# A Helical Face and the Antibody That Covers It

We began with the surface. The target was the PTS lactose/cellobiose transporter subunit IIA from Bacillota, part of the machinery bacteria use to import sugars. The face covered by the binder was helical. Its middle was greasy, with M13, I16 and L17, and more hydrophobic side chains lay at F25, F54 and L77. Around them sat polar and charged groups: H18, H80, D6, E47 and E51.

Target sequence: MLEQEDTLETIAMTMILHAGNSRAFLTEALELIETADFEKAKLKLQEAKKEIVFSHKAQTNLIQAEAGGAKQETSLLFAHAQDTMMTVKSELNIANRLIKIFAVIHERLLKLENNQD

The binder was an antibody Fv, with VH and VL numbered sequentially along each chain as shown.

Starting design: VH: EVQLQESGPSLVKPSQTLSLTCSVTGDSITSGFWSWIRKFPGNKLEYMGYIYYLGFTGYHPSLKSRISITRDTSKNQYYLQLNSVTTEDTATYYCARNNPDYWGQGTSVTVSS VL: DIVLTQSPATLSVTPGDSVSLSCRASQSIYNFLHWYQQKSHESPRLLIKYASMLESGIPSRFSGSGSGTDFTLSINSVETEDFGMYFCQQHVVALLTFGGGTKLEIK

Folding the sequences together gives this model.
Amino acid sequence: MLEQEDTLETIAMTMILHAGNSRAFLTEALELIETADFEKAKLKLQEAKKEIVFSHKAQTNLIQAEAGGAKQETSLLFAHAQDTMMTVKSELNIANRLIKIFAVIHERLLKLENNQD
Amino acid sequence: EVQLQESGPSLVKPSQTLSLTCSVTGDSITSGFWSWIRKFPGNKLEYMGYIYYLGFTGYHPSLKSRISITRDTSKNQYYLQLNSVTTEDTATYYCARNNPDYWGQGTSVTVSS
Amino acid sequence: DIVLTQSPATLSVTPGDSVSLSCRASQSIYNFLHWYQQKSHESPRLLIKYASMLESGIPSRFSGSGSGTDFTLSINSVETEDFGMYFCQQHVVALLTFGGGTKLEIK
Repeated sequence: MLEQEDTLETIAMTMILHAGNSRAFLTEALELIETADFEKAKLKLQEAKKEIVFSHKAQTNLIQAEAGGAKQETSLLFAHAQDTMMTVKSELNIANRLIKIFAVIHERLLKLENNQD
Repeated sequence: EVQLQESGPSLVKPSQTLSLTCSVTGDSITSGFWSWIRKFPGNKLEYMGYIYYLGFTGYHPSLKSRISITRDTSKNQYYLQLNSVTTEDTATYYCARNNPDYWGQGTSVTVSS
Repeated sequence: DIVLTQSPATLSVTPGDSVSLSCRASQSIYNFLHWYQQKSHESPRLLIKYASMLESGIPSRFSGSGSGTDFTLSINSVETEDFGMYFCQQHVVALLTFGGGTKLEIK
């Protein structure tokens, strides 16, 4: 009873942990874009994606546990865990796009600079 | 620039409650994981527990019956309360953020009659 | 529970030696392992994240390797400032755990 609720909270917190770690890598990737280190930024985004996979694994355990009778009153934590994971996934998609866009812009600027004295 | 600083008594009598404060500057305790960790005289580290968003907590199973971690977001502080201490609770207590990526300086607590 | 077993408990070396410290997990923790250094009278310092990612500001003589259950921290040419305690820590689940530590001391 209390042990099952503690287990569900631990699963939700593990989901949040990995989503937060993913966001930390994502922030590093964005900082690398700022210095035109696009290859390193891609590598950091790969690390962020690995972390979000483990957040999703924890979500699967949470879904299975809720099917087993989780209480309605604990839904705020579970909703926050879901929102955290999904917002990080959205941020990853955007960051991946930004790397591609800024790499193209940077390449074109280099070509213009090389065509000048 | 993130700084954590522990404060509280250095001596506590057995059976009493140990109460410590972590004061945080350079970051807000309204996001992330904020934890208490202790180092025993034998150089063993124990992760005591954490507090997270909306006050959700997780505690080491051996401490669950007597530990409480709370916070005051208006002061940007979080707290450790450990009830019914014994001499085996003598340790250096650290507050820490996340991974941990930042640690406080630590505060030495002795439990002695 | 995830148990981390560090070996040896104590490692005595002469400055200039190269050494390896072991951390073994009771179950797969993939690459979710951090290494910390703690010198006397100091707070622990994060050395390596995710088994092999050297933290900013840490000398390159430190390196980490391993995945799954077996992990190694290597110090190439130990310096006098490297003596102290070394801890591994898992971060695959929200309640973190530490290994028992390895003391690196002067021979």

In the starting model, VH covered M13, I16, L17, L77 and H80, while VL covered H18, F25, E47, E51 and F54. VL A94 also reached M13 and T14.

Every structure and binding outcome here was computed from predicted interfaces; nothing was measured. Each candidate altered the incumbent, our best design so far, and its mutations were carried forward only if it was predicted to be better.

## CDR-H2 and the light-chain loops

The first candidate combined VH Y52K and F56L, both in CDR-H2, with VL Y30M in CDR-L1. Its affinity for the target was estimated to be far lower than the incumbent's. In the incumbent, VH Y52 packed on M13, I16 and H80 and hydrogen-bonded to H80, VH F56 covered L77, and VL Y30 covered F54. The model offered no dependable placement for the replacements. Putting a lysine charge among greasy residues may have hurt, but the three changes could not be separated.

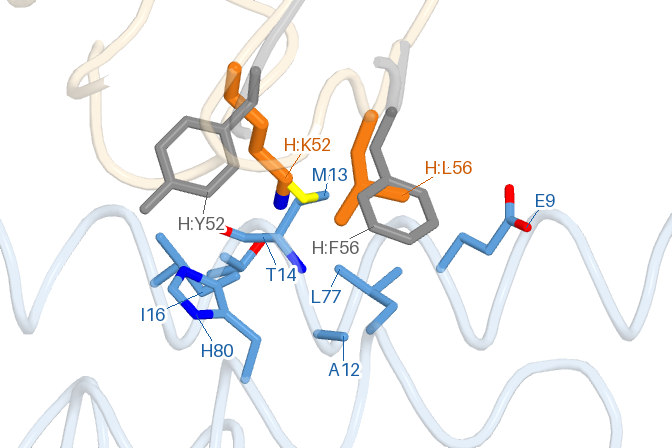
The old side chains (gray) and the new ones (orange) for VH Y52K and F56L, laid onto the earlier design's pose, near target M13, I16, L77 and H80 (blue). Throughout, dashed lines are the polar contacts of just the one model drawn; a bond that most other predictions lack is treated as absent in the text.

The next candidate paired VH Y53F in CDR-H2 with VL Y30S in CDR-L1. With both made, the predicted interaction with the target was preserved, about as in the incumbent. VH Y53 had only grazed H80; F53 packed against it. VL S30 still touched F54, although serine is far smaller than tyrosine. VH F33 lost its contact with I16. These small gains and losses may simply have offset each other.

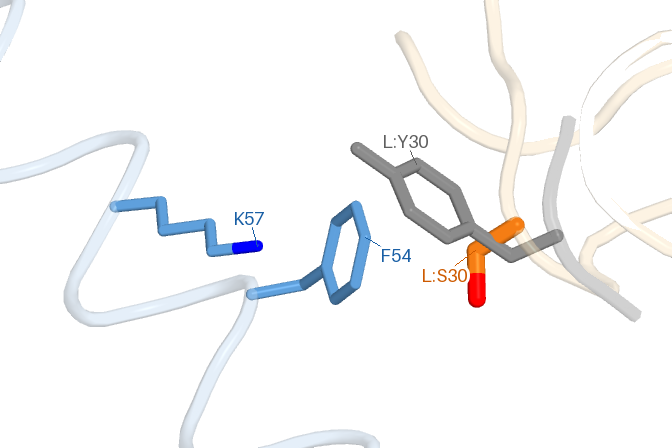
VL Y30S beside target F54 and K57.

Two CDR-L1 mutations came next, VL Y30D and F32P. Compared with the incumbent, the pair was predicted to reduce affinity for the target. D30 only skimmed F54 and K57, where Y30 had packed firmly on F54. F32 had covered H18, E51 and F54; P32 kept only F54. A new contact from VL H91 to L17 did not make up the difference. A likely reason is the loss of aromatic surface, though the model cannot divide the blame.

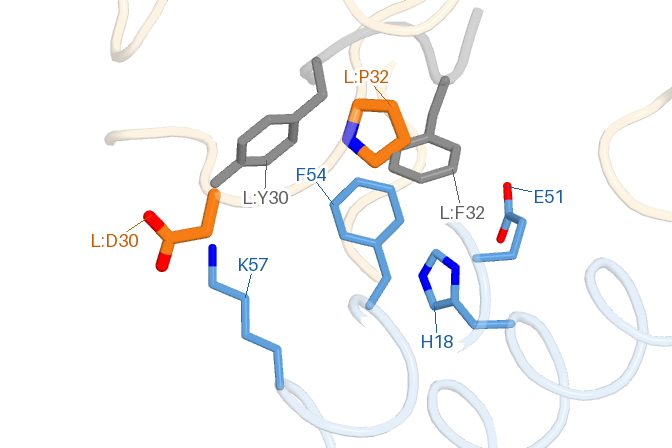
VL Y30D and F32P near target H18, E51, F54 and K57.

Another candidate joined VL K49R, in the framework, to VL A94G, in CDR-L3. Against the target, it was predicted to perform far worse than the incumbent. K49 had made no steady contact, whereas A94 had packed on M13 and given a backbone hydrogen bond to T14. No trustworthy pose emerged for either replacement, so the contacts could not explain the drop.

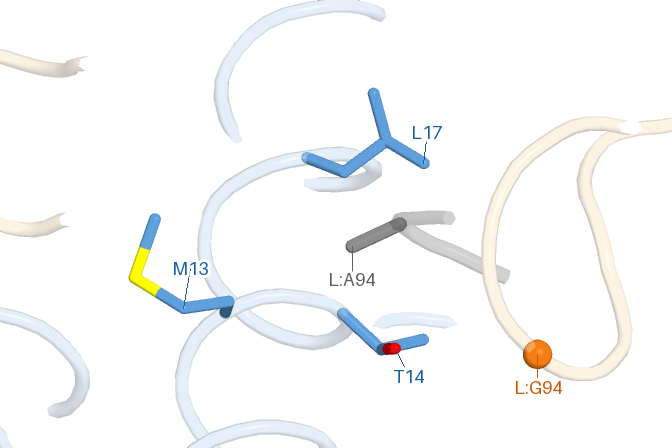
VL A94G, laid onto the earlier design's pose, near target M13, T14 and L17.

## CDR-H2 around H80

We then looked at VH Y52D with L54W, both in CDR-H2. Relative to the incumbent, the pair was predicted to make a poorer binder of the target. D52 kept the hydrogen bond to H80 but lost its packing on M13 and H80. W54, replacing a leucine without steady contacts, reached H80, T84 and T87. The whole pose shifted, and VH F33 left M13, VH F56 left L77 and VL F32 left E51. The tryptophan's new contacts may have come at the expense of the greasy center.

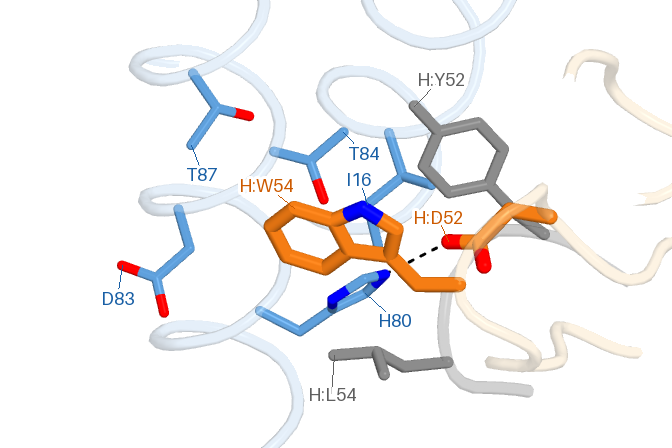
VH Y52D and L54W, with the old binder laid onto the new pose, near target I16, H80, D83, T84 and T87.

VH L54W returned in the next candidate, this time with VL F32W in CDR-L1. The variant's affinity for the target was estimated to be far lower than that of the incumbent. F32 had spanned H18, E51 and F54, while L54 had held nothing steadily. Neither tryptophan could be placed with confidence, so the model gave no contact-level explanation.

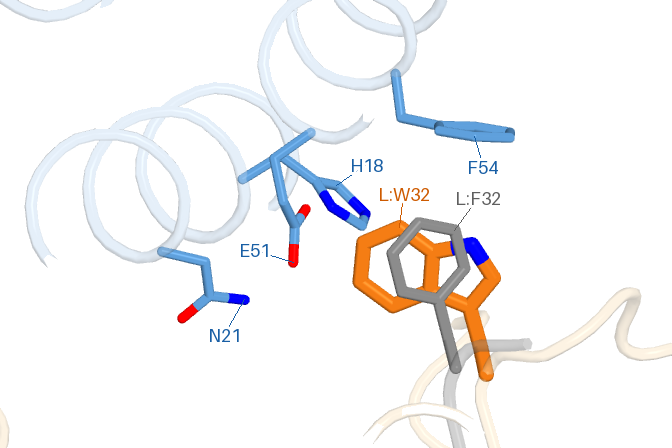
VL F32W, laid onto the earlier design's pose, near target H18, N21, E51 and F54.

Staying in CDR-H2, a candidate carried VH Y52W and Y53G. Once both were made, the modelled interaction with the target was severely undermined. Y52 had combined packing on M13, I16 and H80 with a hydrogen bond to H80; Y53 had only brushed H80. The new side chains had no reliable pose. Tryptophan is larger than tyrosine and may not have fitted the same space, but the glycine beside it clouds that reading.

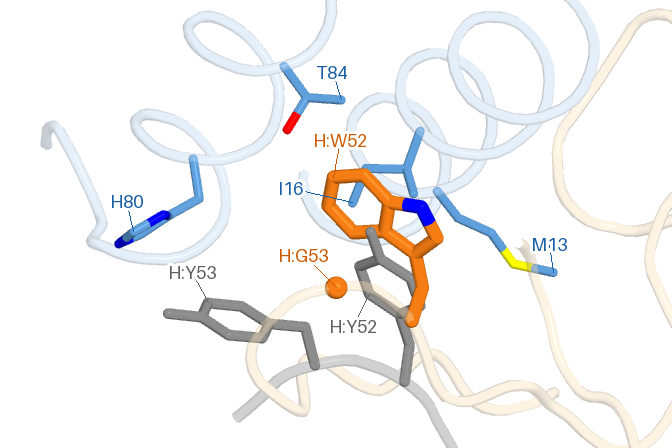
VH Y52W and Y53G near target M13, I16, H80 and T84.

The following candidate put two acids into CDR-H2, VH Y50E and Y53D. Compared with the incumbent, it was predicted to preserve affinity for the target, at about the same level. E50 touched M13 more lightly than Y50 had, and D53 still only grazed H80. VH Y52 lost both its packing and its hydrogen bond at H80, and VH F33 left M13. In return, VH F56 packed on H80, VH K64 formed a salt bridge with E9, and VL A94 packed on T14. These gains may have balanced the losses.

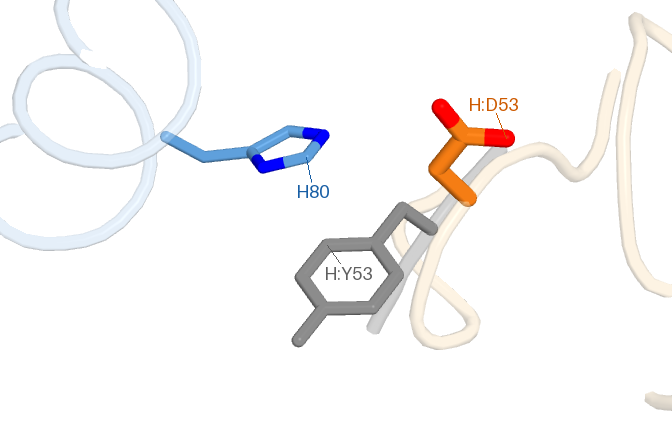
VH Y53D near target H80.

## Light-chain aromatics and CDR-H3

Next came VH P100F, in CDR-H3, with VL F32W, in CDR-L1. Against the target, the variant was predicted to perform better than the incumbent. F100, like P100 before it, made no steady target contact. W32 kept the packing on H18, E51 and F54 and added a hydrogen bond to E51. VL H91 now reached L17 and VL V92 reached F54, while VL Y50 no longer packed on E51. The added polar contact may have helped, but the gain belongs to the pair. Both mutations were carried forward.

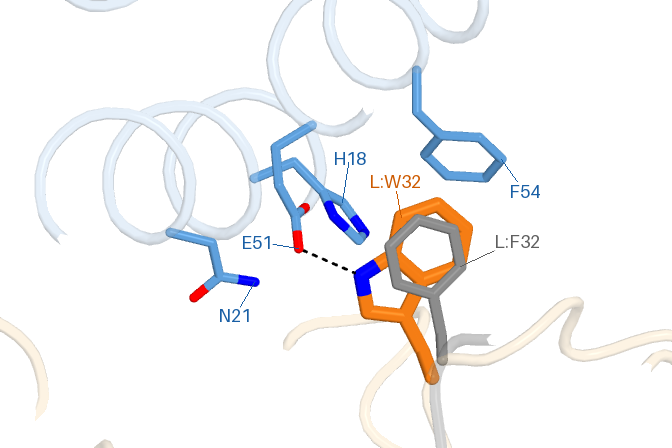
VL F32W near target H18, N21, E51 and F54.

From that new incumbent, a candidate combined three VL mutations: W32F in CDR-L1, with H91F and V93T in CDR-L3. Relative to the incumbent, it was predicted to be a better binder of the target. F32, the original residue, kept its three packing partners but gave up the hydrogen bond to E51, and VL Y50 packed on E51 again. F91 exchanged L17 for H18, packing on it and hydrogen-bonding to it through the backbone. T93 made only light contacts with T10, T14 and L17. The closer hold on H18 may have mattered, though no single mutation was isolated. All three were carried forward, alongside VH F100.

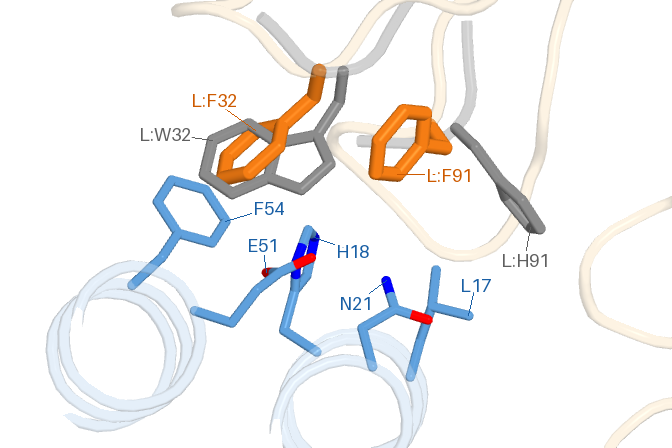
VL W32F and H91F near target L17, H18, N21, E51 and F54.

## The heavy-chain aromatics over M13

Two CDR-H2 mutations followed, VH Y53A and F56L. The variant's affinity for the target was estimated to be far lower than that of the incumbent. Y53 had done little beyond brushing H80, whereas F56 now packed on both M13 and L77. Neither new side chain had a believable position. Trading phenylalanine for leucine removed an aromatic ring from a greasy spot, which may have contributed.

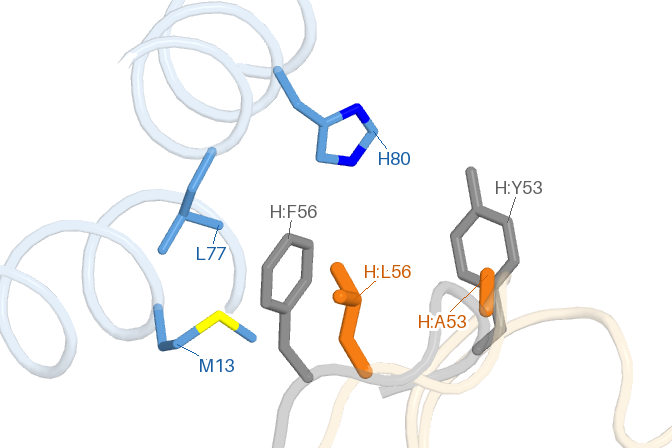
VH Y53A and F56L, laid onto the earlier design's pose, near target M13, L77 and H80.

Then VH F33L, in CDR-H1, was joined with VL F32W, in CDR-L1. With the two made, the interaction with the target was predicted to be badly undermined. L33 kept M13 but lost I16 and L17. W32 held H18, E51 and F54 and regained its hydrogen bond to E51. On contacts alone, the heavy-chain side looked weaker, perhaps because leucine offers less surface. Even so, the size of the drop was not fully explained.

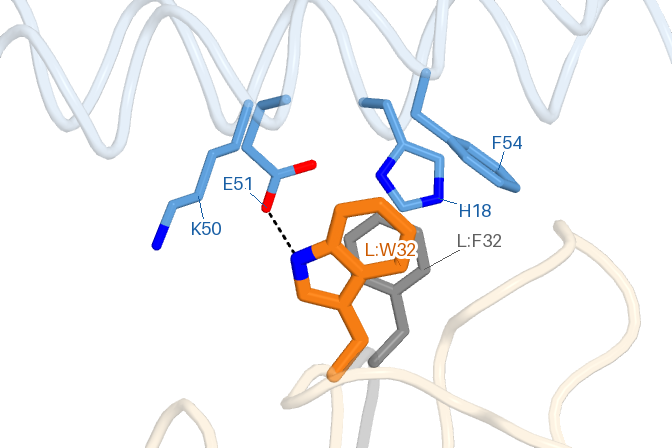
VL F32W near target H18, K50, E51 and F54.

VH F33L appeared again, now with VH Y52A and Y53K in CDR-H2. Compared with the incumbent, the trio was predicted to reduce affinity for the target greatly. The binder settled into a different pose. L33 packed on M13, T14 and L17, but A52 merely brushed H18, and K53 brushed D6 and N61. Alanine has neither the ring nor the hydroxyl of tyrosine, so the loss of Y52's contacts is a reasonable suspect, not a proven one.

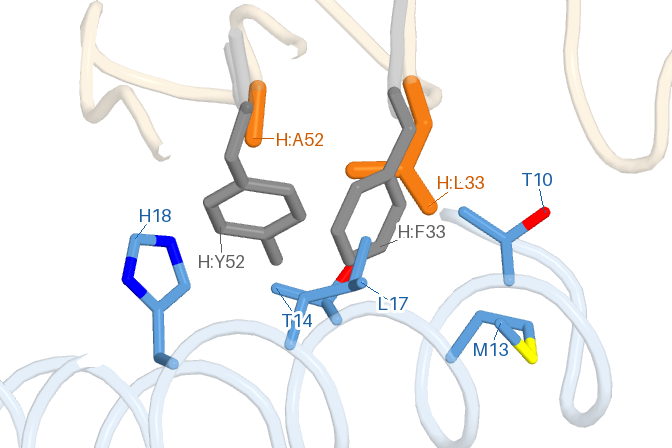
VH F33L and Y52A, with the old binder laid onto the new pose, near target T10, M13, T14, L17 and H18.

A gentler-looking set came next: VH Y52F and F56L, with VL F32M. Against the target, it was predicted to perform worse than the incumbent. F52 kept M13, I16 and H80 but lost the hydrogen bond to H80. L56 held L77 and lost M13; M32 held H18 and F54 and lost E51. VH Y53 gained packing on H80. Each replacement left a thinner set of contacts, which may together account for the decline.

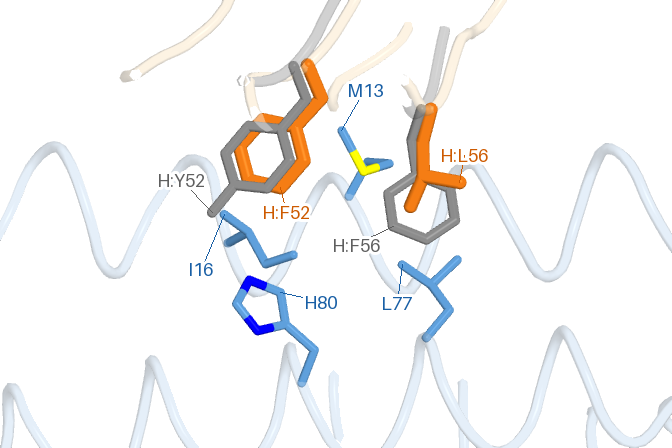
VH Y52F and F56L near target M13, I16, L77 and H80.

## CDR-L3 and the H18 contact

VL Y30D then returned, paired with VL F91N in CDR-L3. Relative to the incumbent, the variant was predicted to be a poorer binder of the target. D30 kept F54 and added a salt bridge with K50. N91, however, lost the packing and backbone hydrogen bond at H18, only skimming L17, H18 and N21. VL M53 also left E47. The salt bridge apparently did not compensate for these losses.

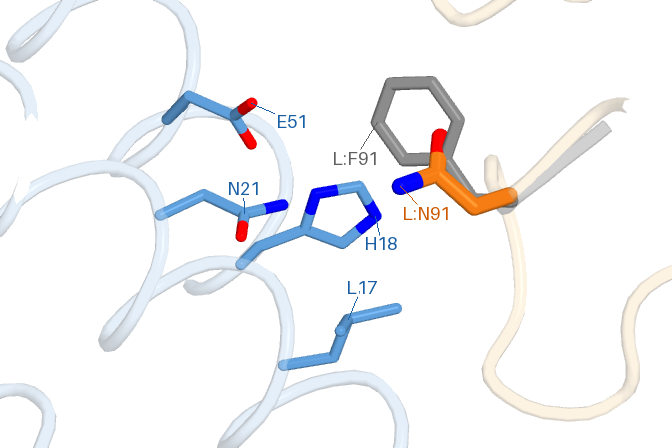
VL F91N near target L17, H18, N21 and E51.

Another candidate combined VH F33W and Y52N with VL M53Y in CDR-L2. The variant's affinity for the target was estimated to be far lower than that of the incumbent. The pose moved. W33 packed on T10 and M13, leaving I16 and L17, and N52 barely met T14. VL Y53 exchanged F25 and E47 for E73, and VH K64 lost its salt bridge with D6. Small, polar asparagine was probably a poor stand-in for tyrosine, but the shift involved all three sites.

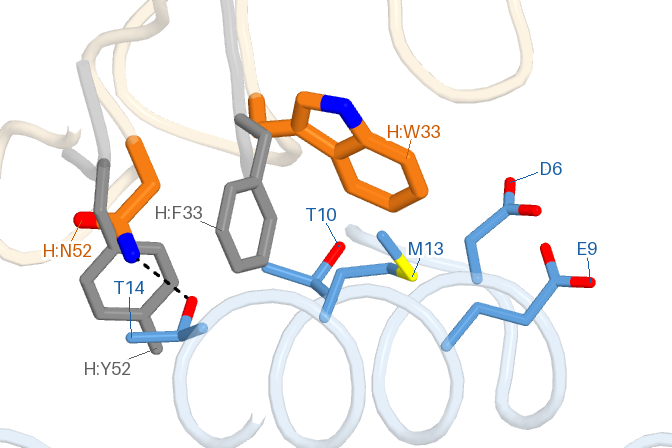
VH F33W and Y52N, with the old binder laid onto the new pose, near target D6, E9, T10, M13 and T14.

The next candidate carried VH F33M with VL F32K and V92Q. With all three made, the predicted interaction with the target was preserved at about the incumbent's level. M33 held only M13. K32 kept H18 and F54 and formed a salt bridge with E51. Q92 kept its backbone hydrogen bond to H18 but lost F54; VL F91 lost its H18 contacts, and VL Y50 its hydrogen bond to E51. The opposite charges of K32 and E51 may have offset some of this.

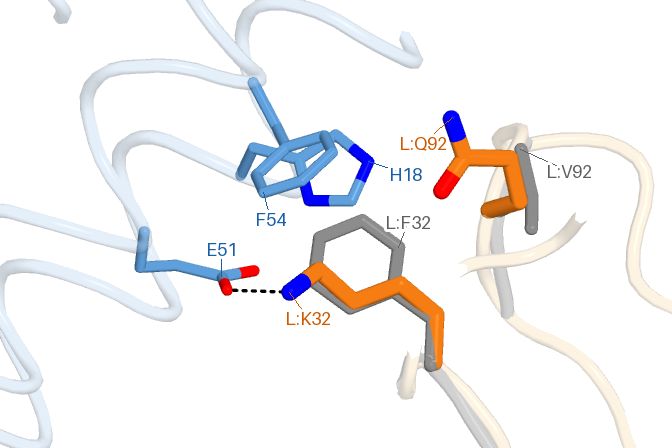
VL F32K and V92Q near target H18, E51 and F54.

We turned to two CDR-L3 mutations, VL F91N and A94L. Compared with the incumbent, they were predicted to reduce affinity for the target greatly. N91 again lost its firm hold on H18. L94 packed on M13 and L17 but lost the backbone hydrogen bond to T14. VH Y50 left M13, and VL K49 came near the like-charged K44. A new hydrogen bond from VH N98 to N21 did not rescue the prediction. The bulkier leucine may have disturbed this tight region.

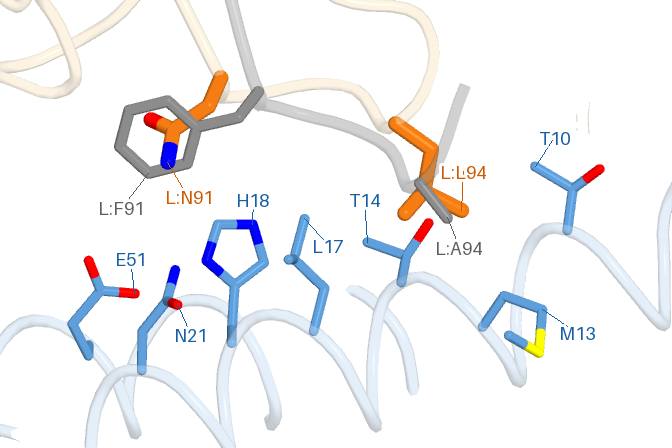
VL F91N and A94L near target T10, M13, T14, L17, H18, N21 and E51.

## The assembled interface

The overall best was therefore the incumbent carrying VH P100F with VL H91F and V93T, and the original F32 in VL. It was predicted to be far better than the starting design, with moderate confidence in its interface.

Final design: VH: EVQLQESGPSLVKPSQTLSLTCSVTGDSITSGFWSWIRKFPGNKLEYMGYIYYLGFTGYHPSLKSRISITRDTSKNQYYLQLNSVTTEDTATYYCARNNFDYWGQGTSVTVSS VL: DIVLTQSPATLSVTPGDSVSLSCRASQSIYNFLHWYQQKSHESPRLLIKYASMLESGIPSRFSGSGSGTDFTLSINSVETEDFGMYFCQQFVTALLTFGGGTKLEIK

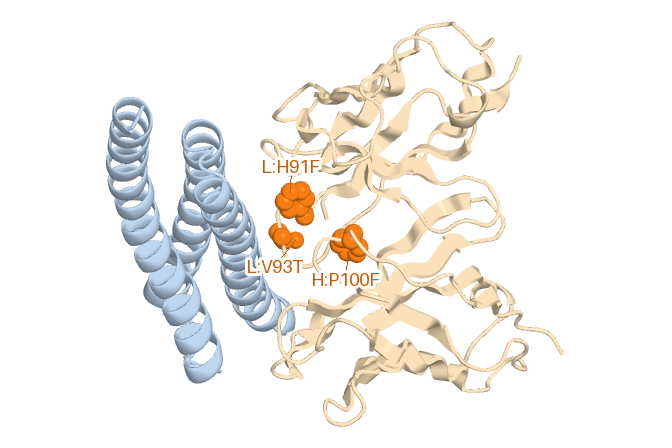
The whole final complex, with the target in pale blue, the binder in pale orange, and the side chains that differ from the start as orange spheres.

## What this target wants from a binder

The predictions favor aromatic side chains over the greasy helical center. VH Y52 was the clearest case: it joined packing on M13, I16 and H80 to a hydrogen bond with H80, and every candidate that replaced it fell, though always with other mutations present. VH F56 suited M13 and L77, and leucine there appeared only in losing combinations. At VH 33, phenylalanine covered M13, I16 and L17 best. Leucine and tryptophan came with large losses, yet methionine held level in one combination, so the position had some leeway.

On the light chain, the predictions favor a broad side chain at position 32, facing H18, E51 and F54. Phenylalanine served well, tryptophan gave mixed results, and lysine was tolerated in one set, perhaps by pairing with E51. Proline and methionine accompanied declines. Phenylalanine at 91 entered with a gain, while asparagine there lost H18 both times. Alanine at 94 looked well sized, since glycine and leucine both came with steep drops. VL Y50 met F25 and E51, and VH K64 met the acidic D6; neither was mutated, so their importance remains untested.

Some sites were more forgiving. VH 50 accepted glutamate in one level pairing, VH 53 accepted phenylalanine or aspartate, and VL 30 accepted serine, though aspartate at VL 30 accompanied two declines. The predictions advise against giving up the central aromatics for small or polar groups, and against assuming that an added contact, such as those of VH W54, will repay a shifted pose. Because mutations always came in groups, these are leanings to test one change at a time.